The target is a gamma-glutamylcyclotransferase AIG2-like domain-containing protein from Novosphingobium.

Target sequence: MNAPRRFFFYGTLLAGMETALTRRIHAHLRVLGPAQVRGRLVAICDPDGWYPALLPGEGRVIGMLYAARPSFTRATLGELDAYEGCSSRTHGAGEYRRAAIGARLDDGRCRAAQAYRYARPLPRGSLELPGGDFARWLVDTGASSFRQA

Starting binder sequence: MTLDEFKKFLDDVVNLRVSEETVEKRIAELKQLVEDAKKDPEARKKLKEHLGLFKFFDVEGLDLESEVDFMEDYIEFLEDLLEEIKKENAEQ

In silico complex, binder last:
């Protein structure tokens, strides 16, 4: 068995944001724990709901670190890449880029992982999230996340 | 290496667009750097410099044990991607 690949998610793919697609992707992942990365978090407003963008910056962005299960294949990665591309009105035409990052777990351990960082100029109406926590922001504000057509 | 060169390498390796030889060489270099950093303060400076190339990773305040732990994890990350590259090349 290959060493598991790791992913850091900080947005709509987190556990608890349930669609048929996200449930299918999560079936191939195992939770390692809460984690954070260095960066700046922005909420992008779309007619179908809000979605987060990870950008360079001095802050902290809160999310969850996952390990790929043995059932995670290149086909699974393709679905994940398509999902992250379909989180925008441009259908993944380069809005996010999958990249290697370093994440800190709550116990202080640091791990290499892959994350989807925002790769375009921010749209007008984007909102800075200085707390770095998209899921918490949704709860606190009652905003709808992008996952509804 | 420059930040731009590092970003390109990481982009290429996560997308399996780099030769086996290039990744093997990088892994060997990193393994040597980690071993040297345990004994030599100048090598530790090089280790810290390499960690600083990770744009979305806060390296401030890490002690040597944590620096080594992350670098060993990063080496394993590259070894996993190397195995995927080998699989693709064997299928051609």
């Amino acid at each position: 068995m290959n060493a598991p690949r790791r992913f850091f998610f900080y947005g709509t793919l987190l556990a608890g944001m349930e669609t048929a697609l996200t449930r299918r992707i999560h079936a191939h992942l195992r939770v390692l724990g809460p984690a954070q990365v260095r960066g700046r978090l922005v909420a992008i407003c779309d007619p179908d709901g809000w979605y987060p963008a990870l950008l360079p910056g001095e802050g902290r962005v809160i999310g969850m670190l996952y390990a790929a299960r043995p059932s995670f294949t290149r086909a699974t990665l393709g679905e994940l890449d398509a999902y992250e591309g379909c989180s925008s009105r441009t259908h993944g035409a380069g809005e996010y880029r999958r990249a290697a990052i370093g994440a800190r777990l709550d116990d202080g351990r640091c791990r290499a992982a892959q994350a989807y960082r925002y790769a375009r100029p921010l749209p007008r109406g984007s909102l800075e999230l200085p707390g770095g926590d998209f899921a918490r922001w949704l709860v606190d504000t009652g905003a709808s996340s992008f996952r509804q057509a | 290496m420059t930040l731009d060169e590092f970003k390109k390498f990481l982009d290429d390796v996560v997308n399996l667009r780099v030769s086996e030889e290039t990744v093997e060489k990088r892994i060997a270099e990193l393994k040597q750097l980690v071993e040297d950093a345990k004994k030599d303060p100048e090598a530790r400076k090089k280790l810290k410099e390499h960690l600083g190339l990770f744009k979305f990773f806060d390296v401030e305040g890490l002690d040597l044990e944590s620096e080594v732990d992350f670098m060993e994890d990063y080496i394993e990350f590259l070894e996993d991607l190397l195995e995927e590259i080998k699989k693709e090349n064997a299928e051609q």

All structures here are predicted, and every effect on binding is judged by computation from those models rather than measured.

## Variant 1: K87L

K87L, in binder helix 4, ranks about the same as the starting design, our first reference. The lysine only grazes target N2, and the leucine finds no lasting partner. Binder D80 also loses its salt bridge to target R5, at no evident cost. The change is not kept.

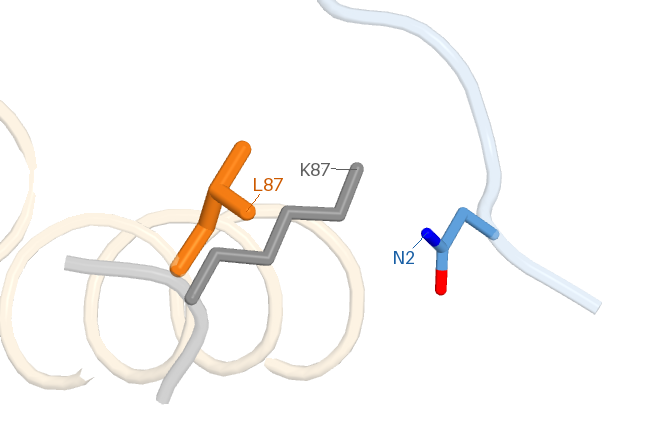
K87L beside target N2, with the old side chain gray, the new one orange and target residues blue. Each close-up shows one of several predicted models, with close polar atoms joined by dashes; the text goes by what most predictions agree on, which may be fewer bonds.

## Variant 2: V14Y

V14Y, in helix 1, ranks far worse. The valine rests against target A100 and Q114 while its backbone hydrogen-bonds to target R98. The tyrosine instead meets target P56, with the binder docked differently. The ring is probably too large for the valine's place.

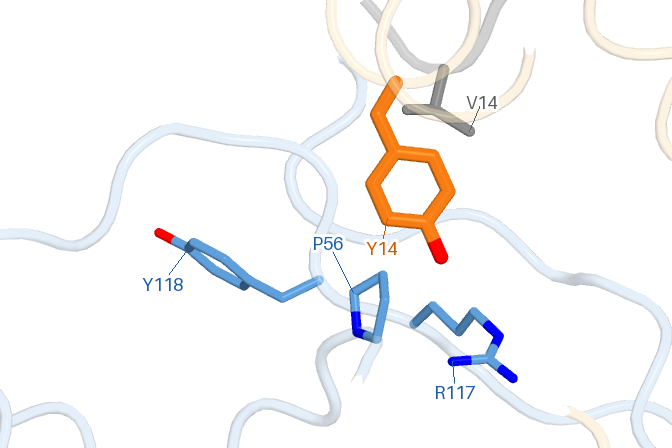
V14Y with target P56, R117 and Y118, the old binder laid onto the new pose.

## Variant 3: E88K

Reversing a helix 4 charge with E88K leaves the ranking essentially level. The glutamate only brushes target R74, and the lysine holds no consistent contact. The binder adopts a different pose, and these contacts do not explain why it ranks similarly. The reference stays.

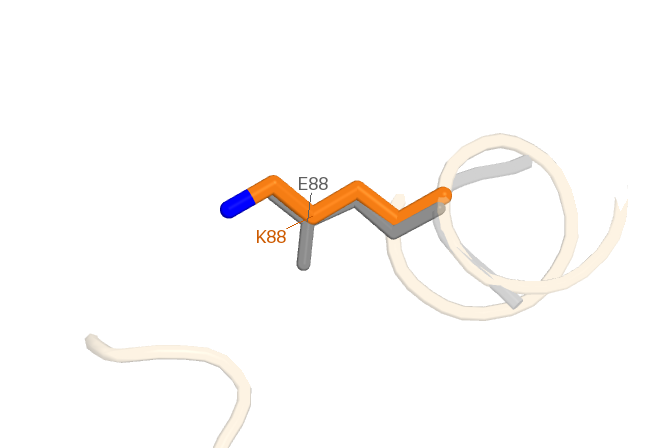
E88K, with the old binder laid onto the new pose and no target residue close enough to draw.

## Variant 4: E84I

The calculation disfavors E84I, also in helix 4. The glutamate lightly touches target N2, R5 and R74, and the isoleucine is just as marginal against target N2, A3 and R74. Elsewhere, binder L10 loses its packing against target A100. Either that loss or the removal of an acid near two arginines could be responsible.

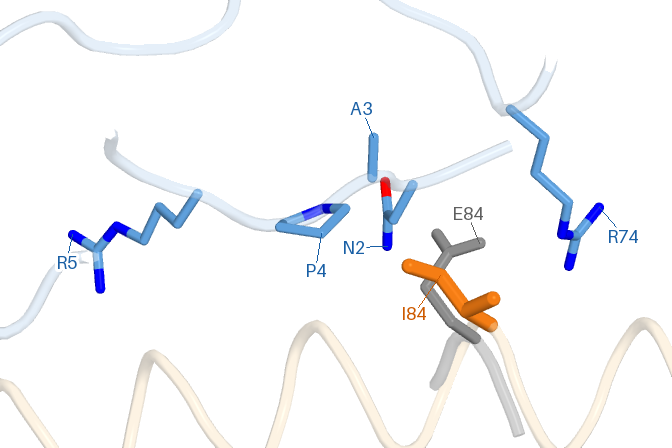
E84I with target N2, A3, P4, R5 and R74.

## Variant 5: D73Q

D73Q ranks far worse than the reference. This helix 4 aspartate forms a salt bridge with target R6, lies against target R111 and hydrogen-bonds to the backbone of target A112. With glutamine, the binder cannot be placed reliably. Glutamine is both neutral and longer, so this variant alone cannot separate charge from size.

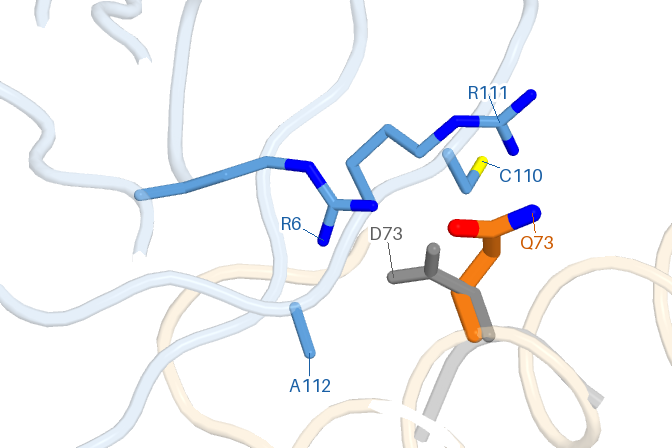
D73Q laid onto the earlier pose, with target R6, C110, R111 and A112.

## Variant 6: D73F

D73F is strongly disfavored. Again, no dependable arrangement of the complex emerges. A phenyl ring can supply neither the salt bridge to target R6 nor the hydrogen bond to target A112, and it may be too bulky to sit so near the target's backbone.

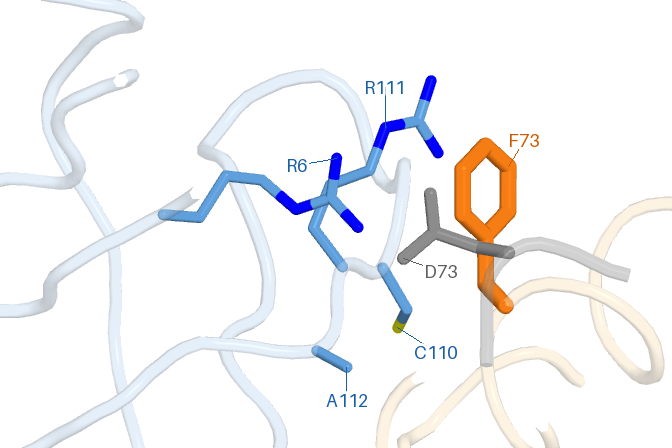
D73F with target R6, C110, R111 and A112.

## Variant 7: F56G

F56G, in a binder loop, ranks far worse. The phenylalanine makes only glancing contact with target R38 and R117, yet with glycine the docking becomes uncertain. Such slight contacts do not explain the loss. Perhaps the ring helps shape the loop, while glycine leaves it too flexible.

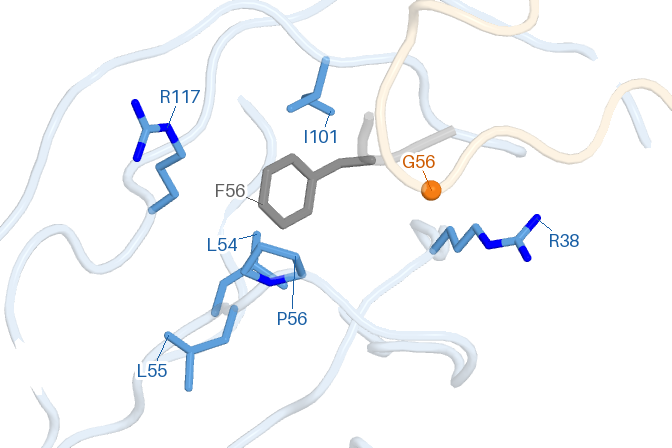
F56G laid onto the earlier pose, with target R38, L54, L55, P56, I101 and R117.

## Variant 8: D73S

D73S ranks better and becomes the reference. Serine keeps the contact with target R111 and the hydrogen bond to the backbone of target A112. It gives up the salt bridge to target R6, but binder E76 now makes one. Binder Y74 gains packing against target A112, and binder V14 against target R98, while binder V14 and F77 both lose target Q114.

Taken with glutamine and phenylalanine, this suggests that position 73 needs a short side chain that can hydrogen-bond, and that a neighbor can supply the charge.

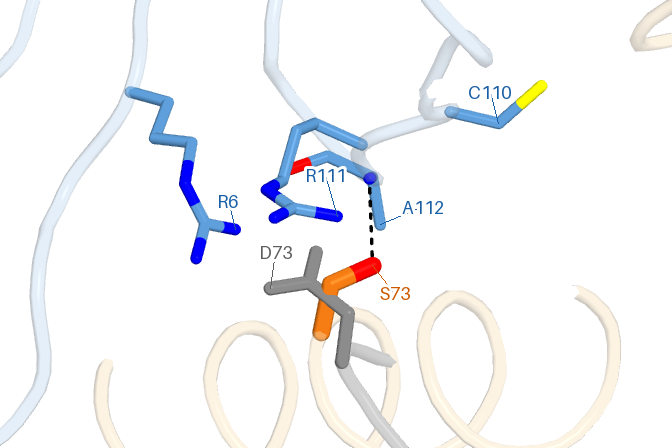
D73S with target R6, C110, R111 and A112.

## Variant 9: D58S

The loop change D58S ranks worse than the new reference. The aspartate lies against target R38 and forms salt bridges with target R38, R60 and R104. Serine retains a backbone hydrogen bond to target R104 and adds a bond to the backbone of target R38, but the salt bridges vanish. A neutral hydroxyl seems a poor substitute for a charge in this arginine cluster.

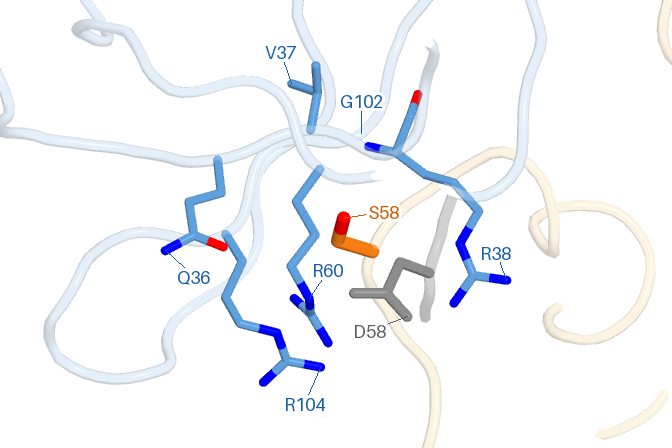
D58S with target residues including R38, R60 and R104.

## Variant 10: D11N

D11N, in helix 1, is neither favored nor disfavored and is not carried forward. The aspartate pairs with target R97 in the starting model but only skims it in the reference, as does the asparagine. Its charge appears dispensable.

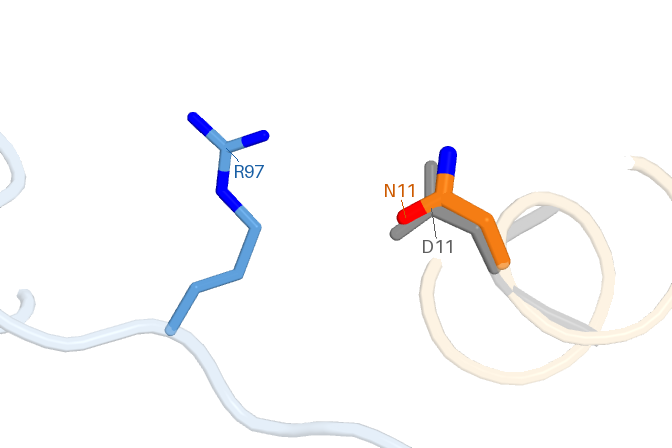
D11N beside target R97.

## Variant 11: D69K

The calculation strongly disfavors D69K, in helix 4. The aspartate forms a salt bridge with target R111, whereas the lysine variant has no trustworthy placement. Turning an attraction into a repulsion between positive charges is the likely cause.

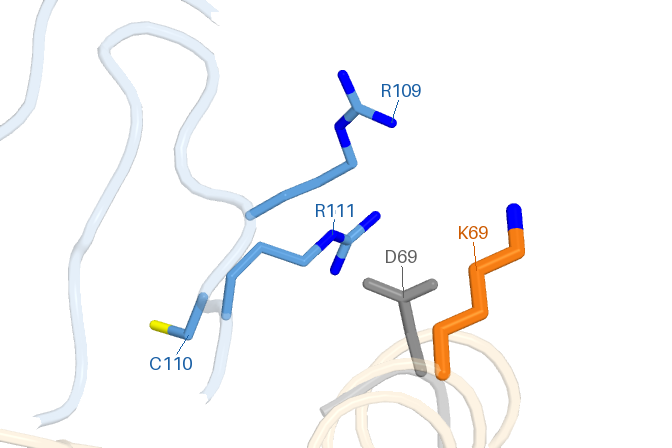
D69K laid onto the earlier pose, with target R109, C110 and R111.

## Variant 12: L10F

With L10F, in helix 1, the design ranks far worse. The leucine sits against target A100, but the phenylalanine hardly reaches target A99. The binder shifts: its F56 gains contact with target P56, while its V14 loses packing against target R98, A99 and A100. As at position 14, an aromatic ring seems too large for this close fit.

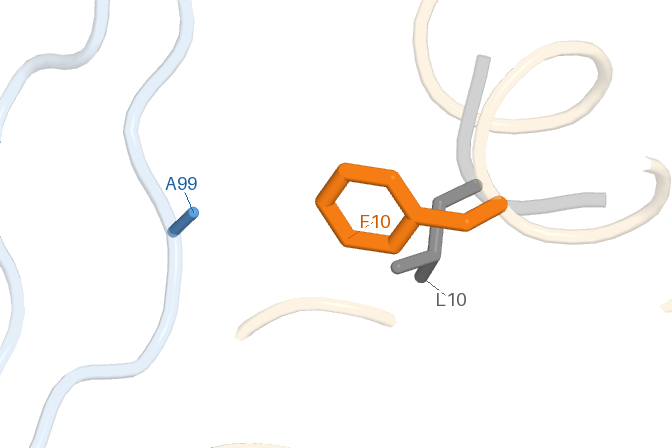
L10F beside target A99, the old binder laid onto the new pose.

## Variant 13: K87I

K87I ranks level with the reference and is set aside. The isoleucine leans on target R74, which the lysine only grazes. An added contact need not improve a design, and neither hydrophobic residue tried here offers an advantage.

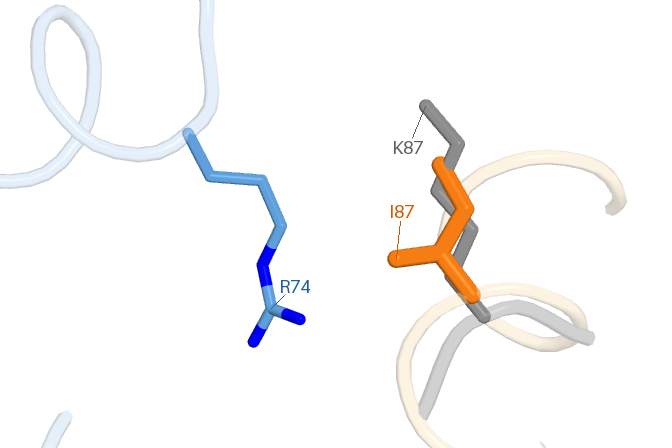
K87I beside target R74.

## Variant 14: E76Y

E76Y, in helix 4, ranks far worse. The glutamate contacts target P4 and forms the salt bridge with target R6; with tyrosine, the prediction settles on no convincing complex. Now that binder position 73 is neutral, this acid may be especially hard to spare, although the ring's bulk could also contribute.

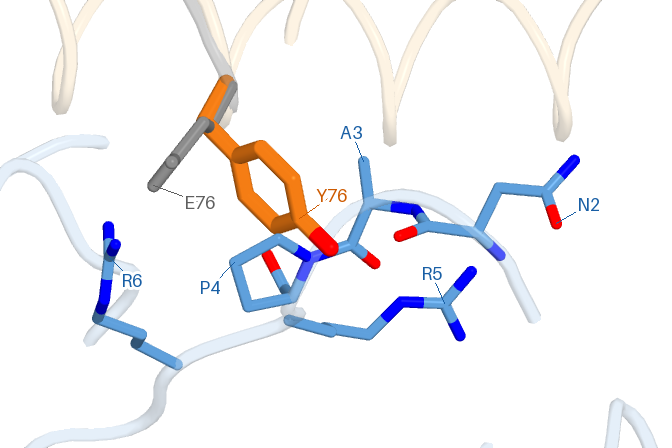
E76Y laid onto the earlier pose, with target N2, A3, P4, R5 and R6.

## Variant 15: D80S

D80S, a turn further along helix 4, makes no clear difference to the ranking and is not kept. Serine loses the salt bridge to target R5 but still rests against it, and against target A3. Backbone hydrogen bonds appear from binder V14 to target R98 and from binder S73 to target R6, while binder R17 comes near the like-charged target R97. These effects may cancel, or the bridge may simply matter little.

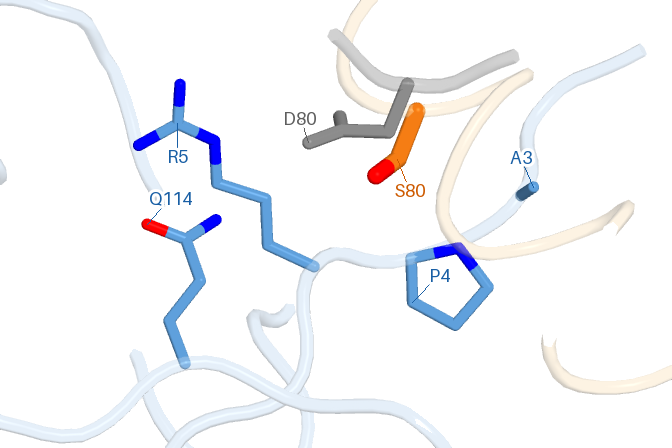
D80S with target A3, P4, R5 and Q114.

## Variant 16: K55I

The loop change K55I is favored by the calculation and joins D73S in the reference. The lysine only brushes target R38, whereas the isoleucine settles against target P56, and neighboring binder F56 gains packing against target L54. Binder V14 trades its packing against target R98, A99 and A100 for a backbone hydrogen bond to target R98 and contact with target Q114.

A nonpolar side chain plausibly suits the proline ring, and removing a positive charge near an arginine may help too.

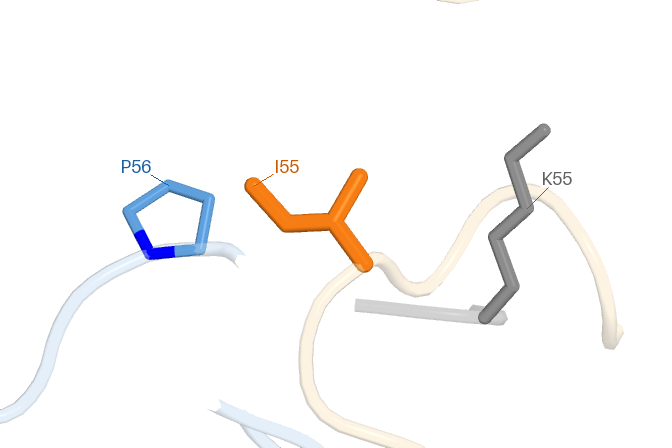
K55I beside target P56, the old binder laid onto the new pose.

## Variant 17: E84D

E84D ranks about the same, so the reference stands. The aspartate forms a salt bridge with target R5, which the glutamate scarcely touches. As with binder D80, pairing with this arginine has little apparent effect. Both acids fare similarly at position 84, where isoleucine is disfavored, hinting that charge or polarity matters more than a specific contact.

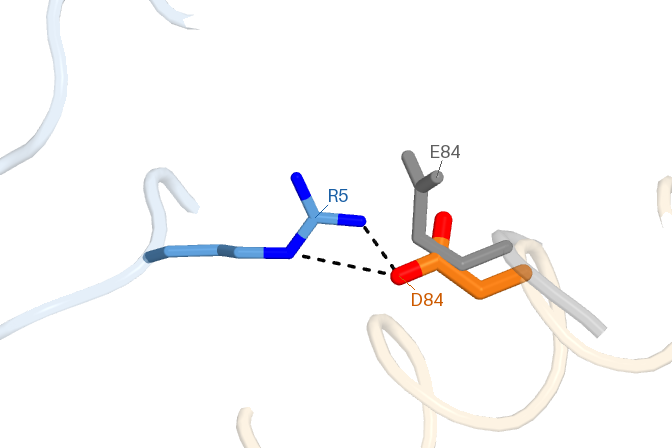
E84D beside target R5.

## The resulting design

The best design carries K55I/D73S. It ranks far better than the start, and its interface is predicted with confidence.

Final binder sequence: MTLDEFKKFLDDVVNLRVSEETVEKRIAELKQLVEDAKKDPEARKKLKEHLGLFIFFDVEGLDLESEVDFMESYIEFLEDLLEEIKKENAEQ

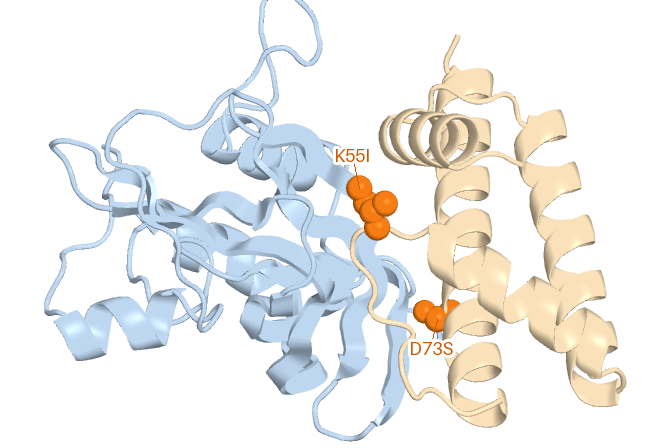
The final complex, with the target pale blue, the binder pale orange and the K55I/D73S side chains as orange spheres.

## What this target wants

The predictions favor well-placed acids against this arginine-rich surface. In the final model, binder D58 pairs with target R60 and R104, binder D69 with target R111, and binder E76 with target R6; the replacement tried at each is disfavored. Binder position 73 does best with a small polar residue that can bond to the backbone of target A112.

Nonpolar contacts complete the modelled interface. Binder L10 and V14 suit target A100 and Q114 as modest aliphatic residues, while binder I55 and F56 cover the patch around target P56. Binder F57, L62, F70, Y74 and F77 lie along the target's strands between A100 and Q114, though no variant tests them. Binder positions 11, 80, 87 and 88 tolerate the changes tried without benefiting.

The calculation argues against aromatic rings at binder positions 10, 14 and 76, longer or bulkier residues at 73, glycine at 56, isoleucine at 84, loss of the charge at 58 and its reversal at 69.